Target: HPt domain-containing protein from Flavobacteriales

Target sequence: MDRHYDLTYLNQVFHGNESMVQEIVKLFLSQGPQFGQDMNACVRQSRWSDLHPLAHKLKSSVNMLGMAGLVPLVLDIERISKFEEEPSRLPELVSSLTADMEVACKALSQDLSEAMAGRTLPSNGLRRA

Starting minibinder sequence: SNLMKEALGIVRRMSNEKRKIFLSAFIIWANRQLGLEVEEEEVEEEEVTEEQLLEALRKIEEKEGPYDLEPWIDIMRRVA

Computed backbone of the complex, before any changes:
């Protein structure tokens, strides 16, 4: 089953403290656009050593939010930018990551807005066209 | 490391209730990253000491590098 996100991990470690999980979700959503802009700037300027720490930090956040569709892209970007082997792959990988992250963040943002209006934040966001 | 010092400082400034919840969550996460199996409810019942926090931070930084701690630091700043 394809999922945009999966909050099972955060709900487990914070024991269903919905307020704390929602704050973590808000933090990630506020950081998302800047991650995309910074990563694209690194690609445009061939700054691979600056791209690696961005990918590494994003990897931890993506794993916390259960964004499984992003994981392979983030791992490839982290590895390639770290070792600077095959950097010609990085523009396409960052473009794919940015596009997929925007979709996942939109789904998560919509579900968060509904939760703040009195509905429970779902543990996962099922993909819909 | 500078991230370890910042994390400790923020934890010391948290309310006791927030500190207990956060440290439990962090130690559970760290044990999973280190491949250790620890009963989740046991971590909750026993207060995590500063020594346990520092040991986990050191092991994570040695194994995964310093960047794995940054998302947790951002969370600490948000929820503290």
């Amino acid at each position: 089953m394809d999922r945009h996100y999966d909050l099972t991990y955060l709900n487990q470690v914070f024991h269903g403290n919905e307020s704390m999980v929602q704050e973590i979700v808000k933090l990630f959503l506020s950081q998302g656009p800047q991650f995309g802009q910074d990563m694209n700037a690194c690609v445009r300027q061939s700054r691979w050593s600056d791209l690696h720490p961005l990918a590494h930090k994003l990897k931890s956040s993506v794993n916390m939010l259960g964004m499984a569709g992003l994981v392979p892209l983030v791992l490839d970007i982290e590895r390639i930018s770290k070792f600077e082997e095959e950097p010609s792959r990085l523009p396409e990988l960052v473009s794919s990551l940015t596009a997929d992250m925007e979709v996942a963040c939109k789904a998560l943002s919509q579900d968060l807005s509904e939760a703040m209006a009195g509905r429970t934040l779902p543990s996962n966001g099922l993909r819909r066209a | 490391s500078n991230l370890m010092k910042e994390a400790l400082g923020i934890v010391r400034r948290m309310s006791n209730e927030k500190r207990k919840i956060f440290l439990s969550a962090f130690i559970i996460w760290a044990n999973r990253q280190l491949g250790l199996e620890v009963e989740e409810e046991e971590v909750e019942e026993e207060e995590v000491t500063e020594e346990q926090l520092l040991e986990a931070l050191r092991k994570i930084e040695e194994k995964e590098g310093p960047y794995d701690l940054e998302p947790w630091i951002d969370i600490m700043r948000r929820v503290a």

Every structure here is a computer model of target and binder together, and every binding outcome is predicted from such models rather than measured.

## Round 1: E70T

What happens when E70, in the binder's fifth helix, becomes threonine?

Prediction: The modelled interface is about as good as before, so the starting design remains the current lead. Threonine rests against the target's K57 just as glutamate does, which suggests that a negative charge is dispensable here.

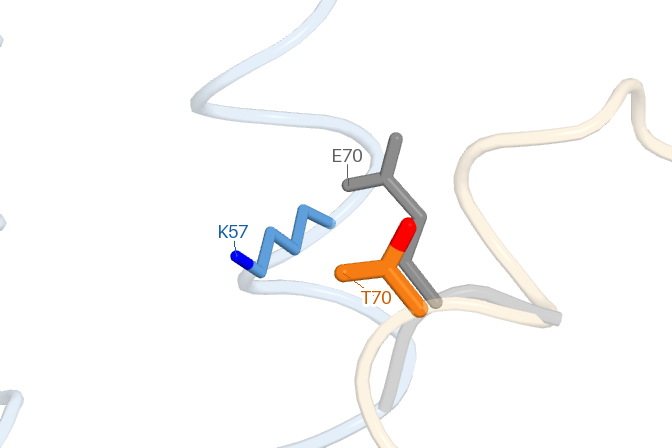
E70T beside the target's K57, with the old side chain gray, the new one orange and target residues blue. Throughout, dashed lines are the polar contacts of just the one model drawn; some don't hold up in repeat predictions, and the text doesn't count them.

## Round 2: Y67E

How does the binder fare with glutamate replacing Y67 in the same helix?

Prediction: It is expected to be a stronger binder, and Y67E enters the current lead. Both side chains lie against the target's P53 and H56, while the binder's R78 gains contact with the target's K26. An acid may suit the neighborhood of H56 and the positively charged K57, though no new salt bridge appears at this position.

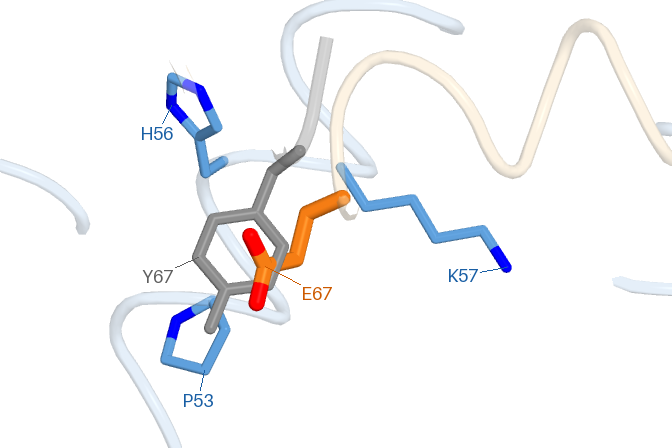
Y67E with the target's P53, H56 and K57.

## Round 3: I28W

What does tryptophan do in place of I28, in the binder's second helix?

Prediction: The modelled interface deteriorates sharply, and the swap is dropped. Isoleucine sits against the target's V13, whereas the tryptophan variant cannot be placed reliably on the target. The large, rigid ring system may simply not fit.

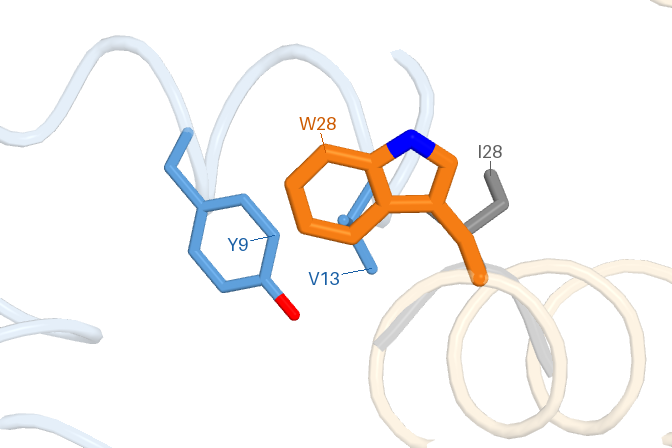
I28W with the target's Y9 and V13.

## Round 4: V79A

Near the binder's C-terminus, what follows from trimming V79 to alanine?

Prediction: A much weaker binder is expected, so valine stays. V79 makes a nonpolar contact with the target's M20, and with alanine the model finds no trustworthy binding arrangement. Valine's extra methyl groups probably help secure this end of the helix.

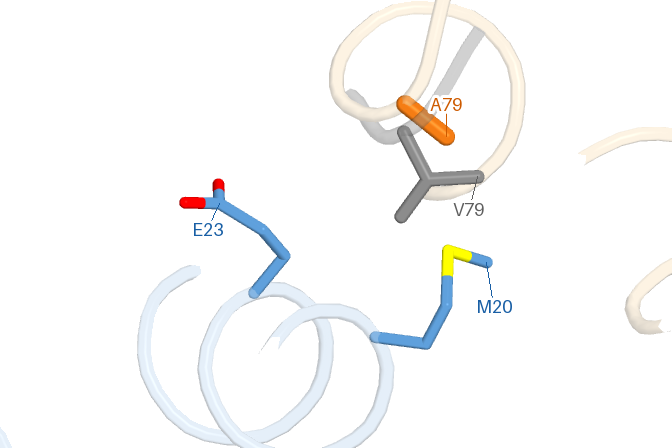
V79A with the target's M20 and E23.

## Round 5: I21V

How does shortening I21 to valine affect the second helix's fit?

Prediction: The modelled interface holds roughly steady, and the current lead keeps isoleucine. I21 touches the target's F14, while valine touches both F14 and M20, and the binder's R78 picks up the target's L27. Either branched, nonpolar side chain seems to suit this greasy patch.

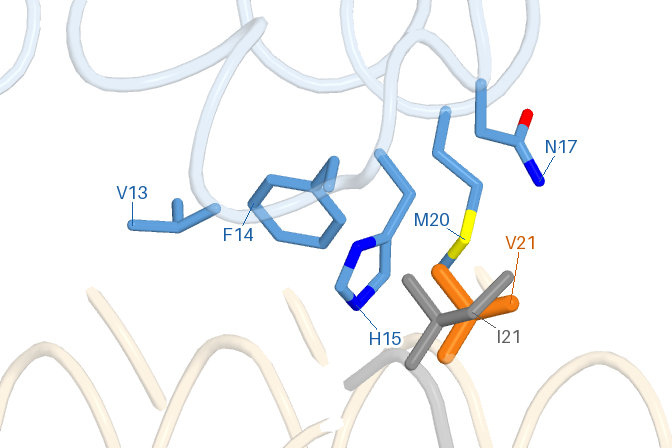
I21V among the target's V13, F14, H15, N17 and M20.

## Round 6: E70G

What if the binder's E70 becomes glycine?

Prediction: This variant is expected to be a far weaker binder and is set aside. In the current lead, E70 lies against the target's K57 and forms a salt bridge with it, but the glycine variant has no dependable placement. Since threonine is tolerated, lost charge is an unlikely explanation. More plausibly, glycine's flexible backbone unsettles the helix.

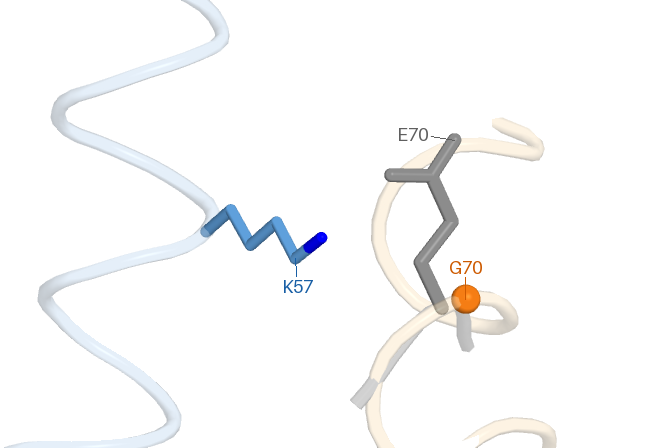
E70G laid onto the earlier design's pose, beside the target's K57.

## Round 7: P71L

One position along, what comes of exchanging P71 for leucine?

Prediction: The modelled interface improves greatly, and P71L joins Y67E in the current lead. Proline touches the target's K57, while leucine reaches both K57 and S60. The binder's K18 and R78 gain contacts with the target's M20 and L27 respectively, although D68 fits less closely against the target's H56, and E70 against K57. Leucine probably fills the space better, and it restores a backbone NH that may steady the helix.

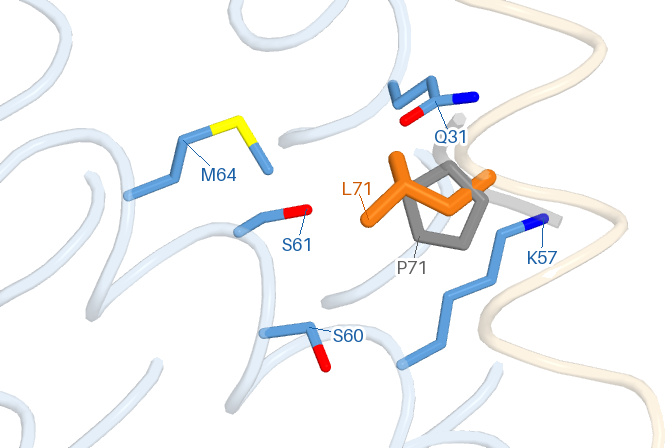
P71L among the target's Q31, K57, S60, S61 and M64.

## Round 8: I21Q

How does glutamine perform in place of the binder's I21?

Prediction: Binding is expected to be much weaker, and isoleucine is retained. In the current lead, I21 nestles against the target's F14 and M20. Glutamine gives up that contact for a hydrogen bond to the target's N17. Together with the valine result, this suggests that covering the nonpolar patch is worth more than the polar bond.

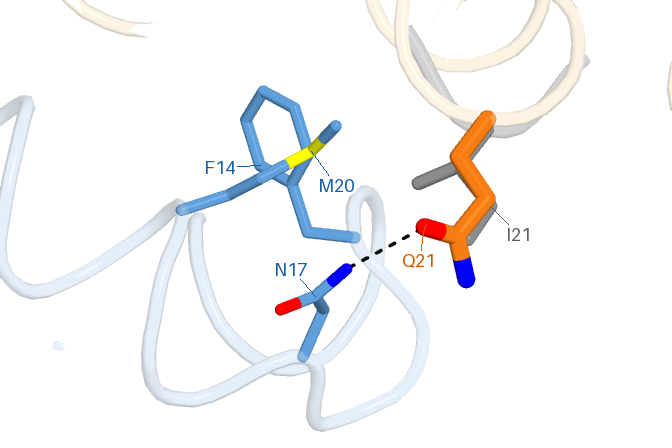
I21Q with the target's F14, N17 and M20.

## Round 9: F22M

What is the effect of methionine replacing F22 in the second helix?

Prediction: The modelled interface deteriorates, so the swap is not kept. F22 only grazes the target's F14, and methionine contacts it more fully. The binder's A25 and I28 also gain contacts with the target's Y9, and W29 with S60. However, the binder's K18 leaves the target's M20, E64 leaves H56, and D68 loses its hydrogen bond to H56. Phenylalanine may help hold the binder's helices in position.

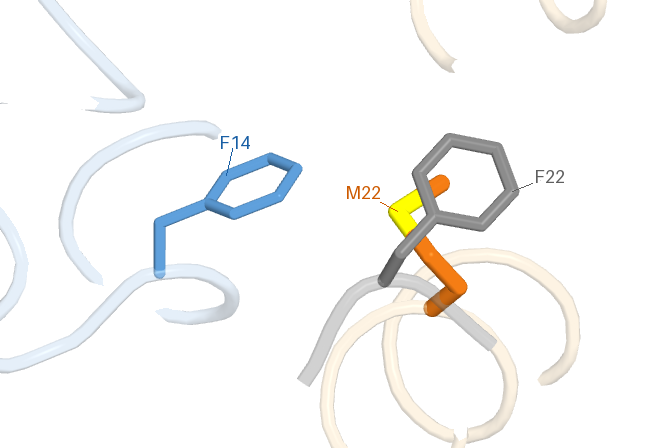
F22M beside the target's F14.

## Round 10: E67F

What happens with phenylalanine in place of the binder's E67?

Prediction: The variant is expected to be a weaker binder, and glutamate stays. Both residues lie against the target's P53 and K57, but the binder's D68 loses its hydrogen bond to the target's H56, and L71 loses contact with K57. As with the original tyrosine, an aromatic ring seems to suit this spot less well than an acid.

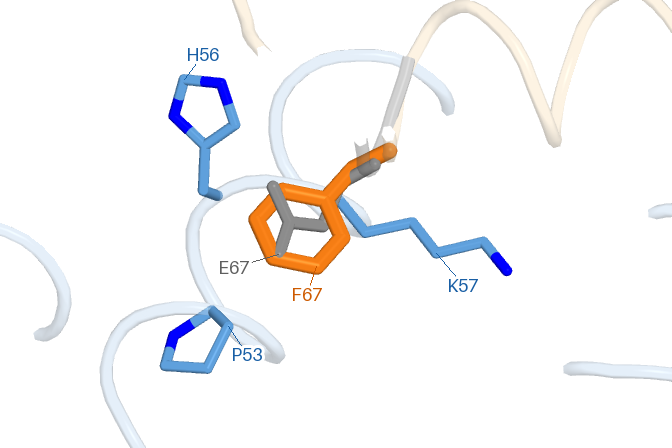
E67F with the target's P53, H56 and K57.

## Round 11: E67I

And how does isoleucine fare at binder position 67?

Prediction: The modelled interface deteriorates severely, leaving the current lead unchanged. Isoleucine keeps the contacts with the target's P53 and K57, but the target's H56 loses both its contact with the binder's E64 and its hydrogen bond with D68. Besides lacking charge, isoleucine branches close to the backbone, which may disturb its neighbors.

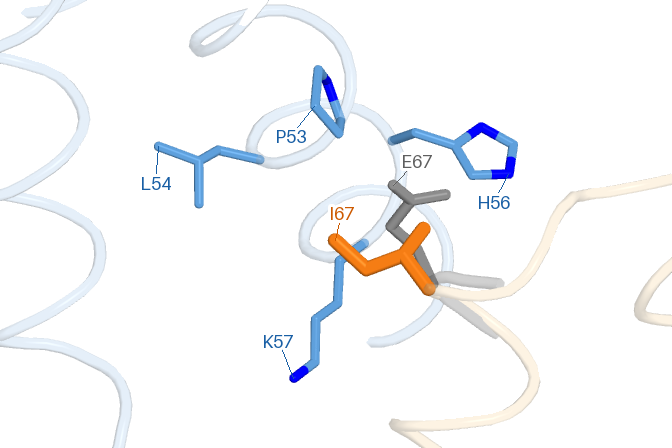
E67I with the target's P53, L54, H56 and K57.

## Round 12: A25M

What results when A25, in the binder's second helix, grows into methionine?

Prediction: A far weaker binder is expected, so alanine remains. Both residues touch the target's V13 and F14, and the methionine variant adds a backbone hydrogen bond to Y9. Despite other new contacts, the binder's K18 and I21 both lose the target's M20, and I28 shifts from V13 to Y9. The longer side chain probably wedges the helix out of a close fit.

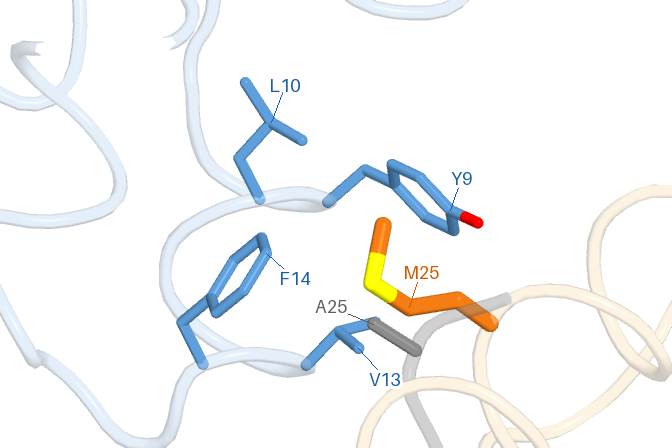
A25M with the target's Y9, L10, V13 and F14.

## Round 13: F22P

How does the design respond to proline at binder position 22?

Prediction: The modelled interface deteriorates drastically, and the swap is discarded. F22 has only a glancing contact with the target's F14, yet the proline variant yields no credible complex. Proline cannot donate a backbone hydrogen bond, so it likely distorts the helix that presents I21 and A25.

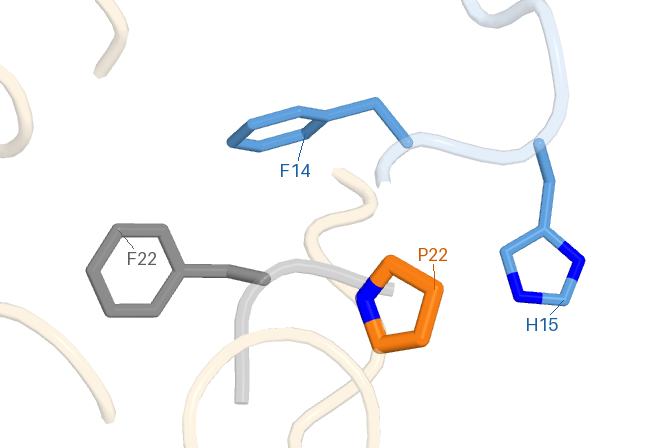
F22P laid onto the earlier design's pose, with the target's F14 and H15.

## Round 14: F22Y

What does adding a hydroxyl group to the binder's F22, making tyrosine, do?

Prediction: The result is expected to be a weaker binder, and phenylalanine stays. Tyrosine meets the target's F14 more fully, while the binder's L71 loses the target's K57. These changes do not clearly explain the decline, but as with methionine, closer contact with F14 brings no net benefit.

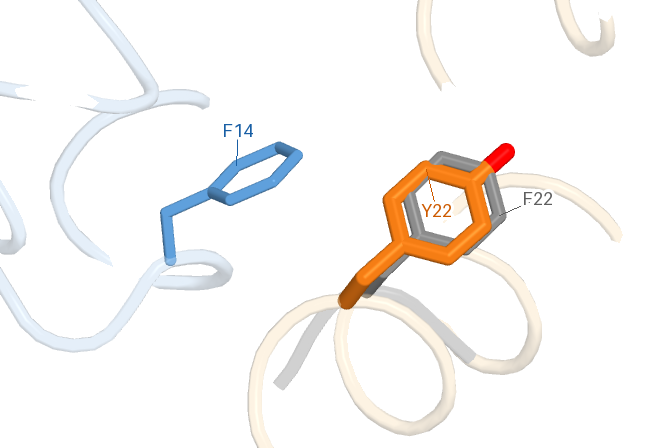
F22Y beside the target's F14.

## Round 15: E44I

In the binder's third helix, what comes of turning E44 into isoleucine?

Prediction: Expected binding is essentially unchanged, and the current lead keeps glutamate. Either side chain rests against H15, in a loop of the target. That such different residues perform alike suggests a peripheral contact with little chemical preference.

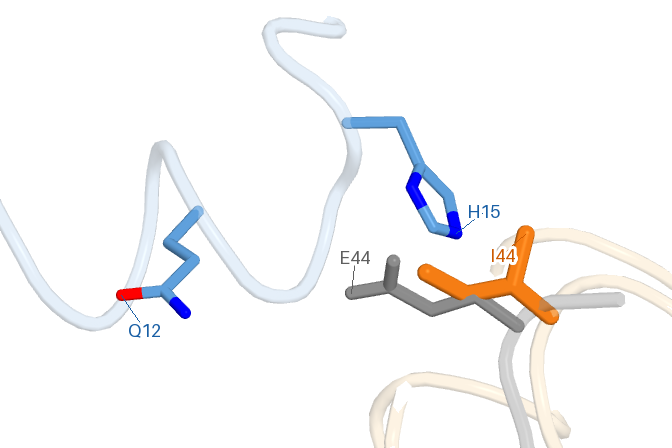
E44I with the target's Q12 and H15.

## Round 16: I28A

What if the binder's I28 shrinks to alanine?

Prediction: The modelled interface neither improves nor deteriorates appreciably, so the swap is not carried forward. Alanine still touches the target's V13, and the binder's W29 gains a backbone hydrogen bond to the target's Y9. Set beside the tryptophan result, this suggests that the position can lose bulk but has limited room for more.

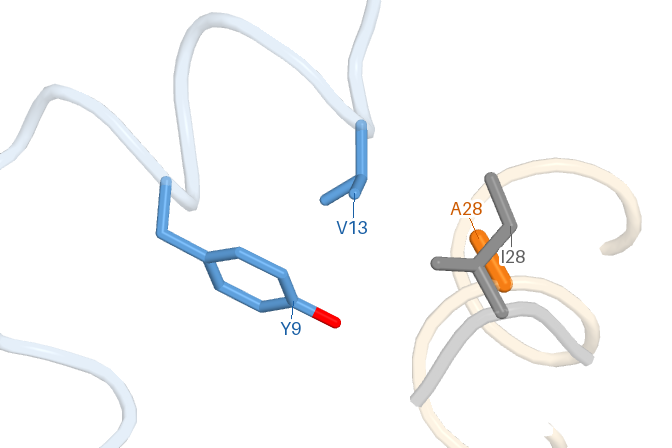
I28A with the target's Y9 and V13.

## Round 17: W29F

How does phenylalanine compare with W29 in the binder's second helix?

Prediction: It is expected to make a weaker binder, and tryptophan is kept. Both rings contact the target's M64. With phenylalanine, the binder's L71 and I75 reach the target's F28, but A25, E64 and D74 lose the target's F14, H56 and L27 respectively. The larger ring may maintain the spacing that lets the second and fifth helices sit well together.

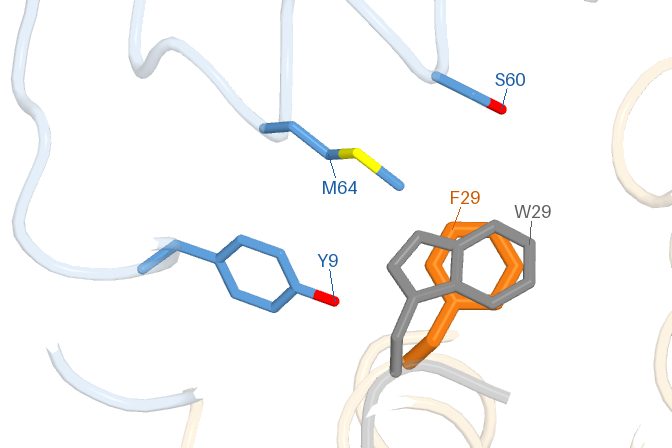
W29F with the target's Y9, S60 and M64.

## Round 18: D68K

What follows from reversing the charge at the binder's D68 with lysine?

Prediction: The modelled interface deteriorates steeply, so aspartate stays. D68 hydrogen-bonds to the target's H56 and S60, whereas lysine merely leans on S60. The binder's E64, L71 and D74 also lose contacts. Lysine cannot accept hydrogen bonds as aspartate does, and the target's nearby K57 and K59 may repel it.

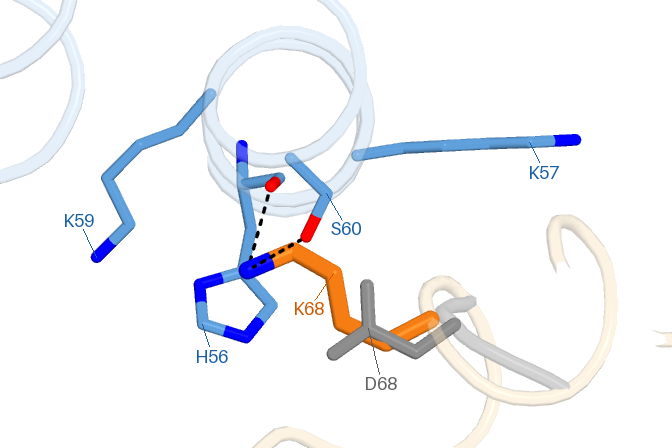
D68K with the target's H56, K57, K59 and S60.

## Round 19: E70Q

What is the effect of replacing the binder's E70 with glutamine?

Prediction: The variant is expected to bind about as well as the current lead, which stays as it is. E70 by now only brushes the target's K57, and glutamine makes no consistent contact with the target. The binder's D74 loses its hydrogen bond to the target's Q31 at no evident cost. Like threonine, glutamine suggests that this position needs no charge.

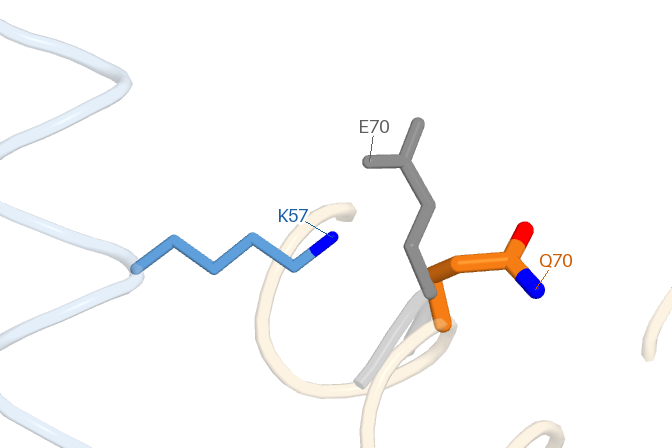
E70Q beside the target's K57.

## The final design

The best design overall carries Y67E and P71L. It is expected to be a much stronger binder than the starting design, and its interface is modelled with confidence.

Final sequence: SNLMKEALGIVRRMSNEKRKIFLSAFIIWANRQLGLEVEEEEVEEEEVTEEQLLEALRKIEEKEGPEDLELWIDIMRRVA

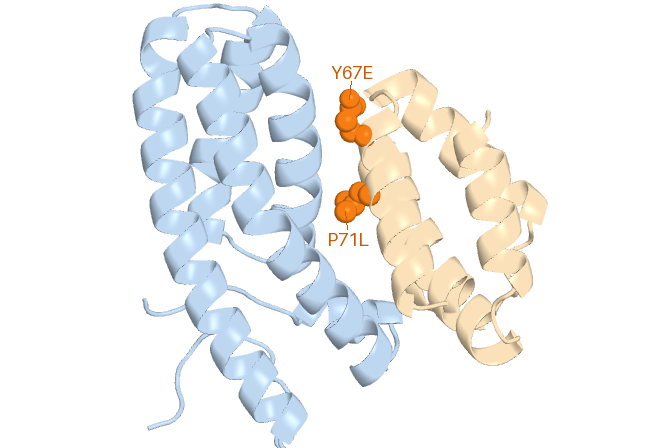
The whole final complex, with the target pale blue, the binder pale orange and the side chains changed by Y67E and P71L as orange spheres.

## What this target wants

The predictions favor nonpolar side chains of the right size against the target's V13, F14, M20 and M64. On the binder's second helix, that means isoleucine or valine at 21, a small alanine at 25, isoleucine or alanine at 28 and tryptophan at 29. Phenylalanine is preferred at 22, although it hardly meets the target. On the fifth helix, V79 covers the target's M20. The binder's W72 and I75 add nonpolar contacts in the model, but neither is varied.

Around the target's H56, K57 and S60, the predictions favor glutamate at binder position 67, a hydrogen-bonding aspartate at 68 and leucine at 71. The binder's D74 and R78, also untested, form modelled salt bridges with the target's K57 and E23 respectively. Binder positions 44 and 70 appear more forgiving.

The predictions argue against large side chains at binder positions 25 and 28, trimming 29 or 79, polar glutamine at 21, hydrophobic residues at 67 and a positive charge at 68. They also disfavor helix-disrupting residues, namely proline at 22 or 71 and glycine at 70.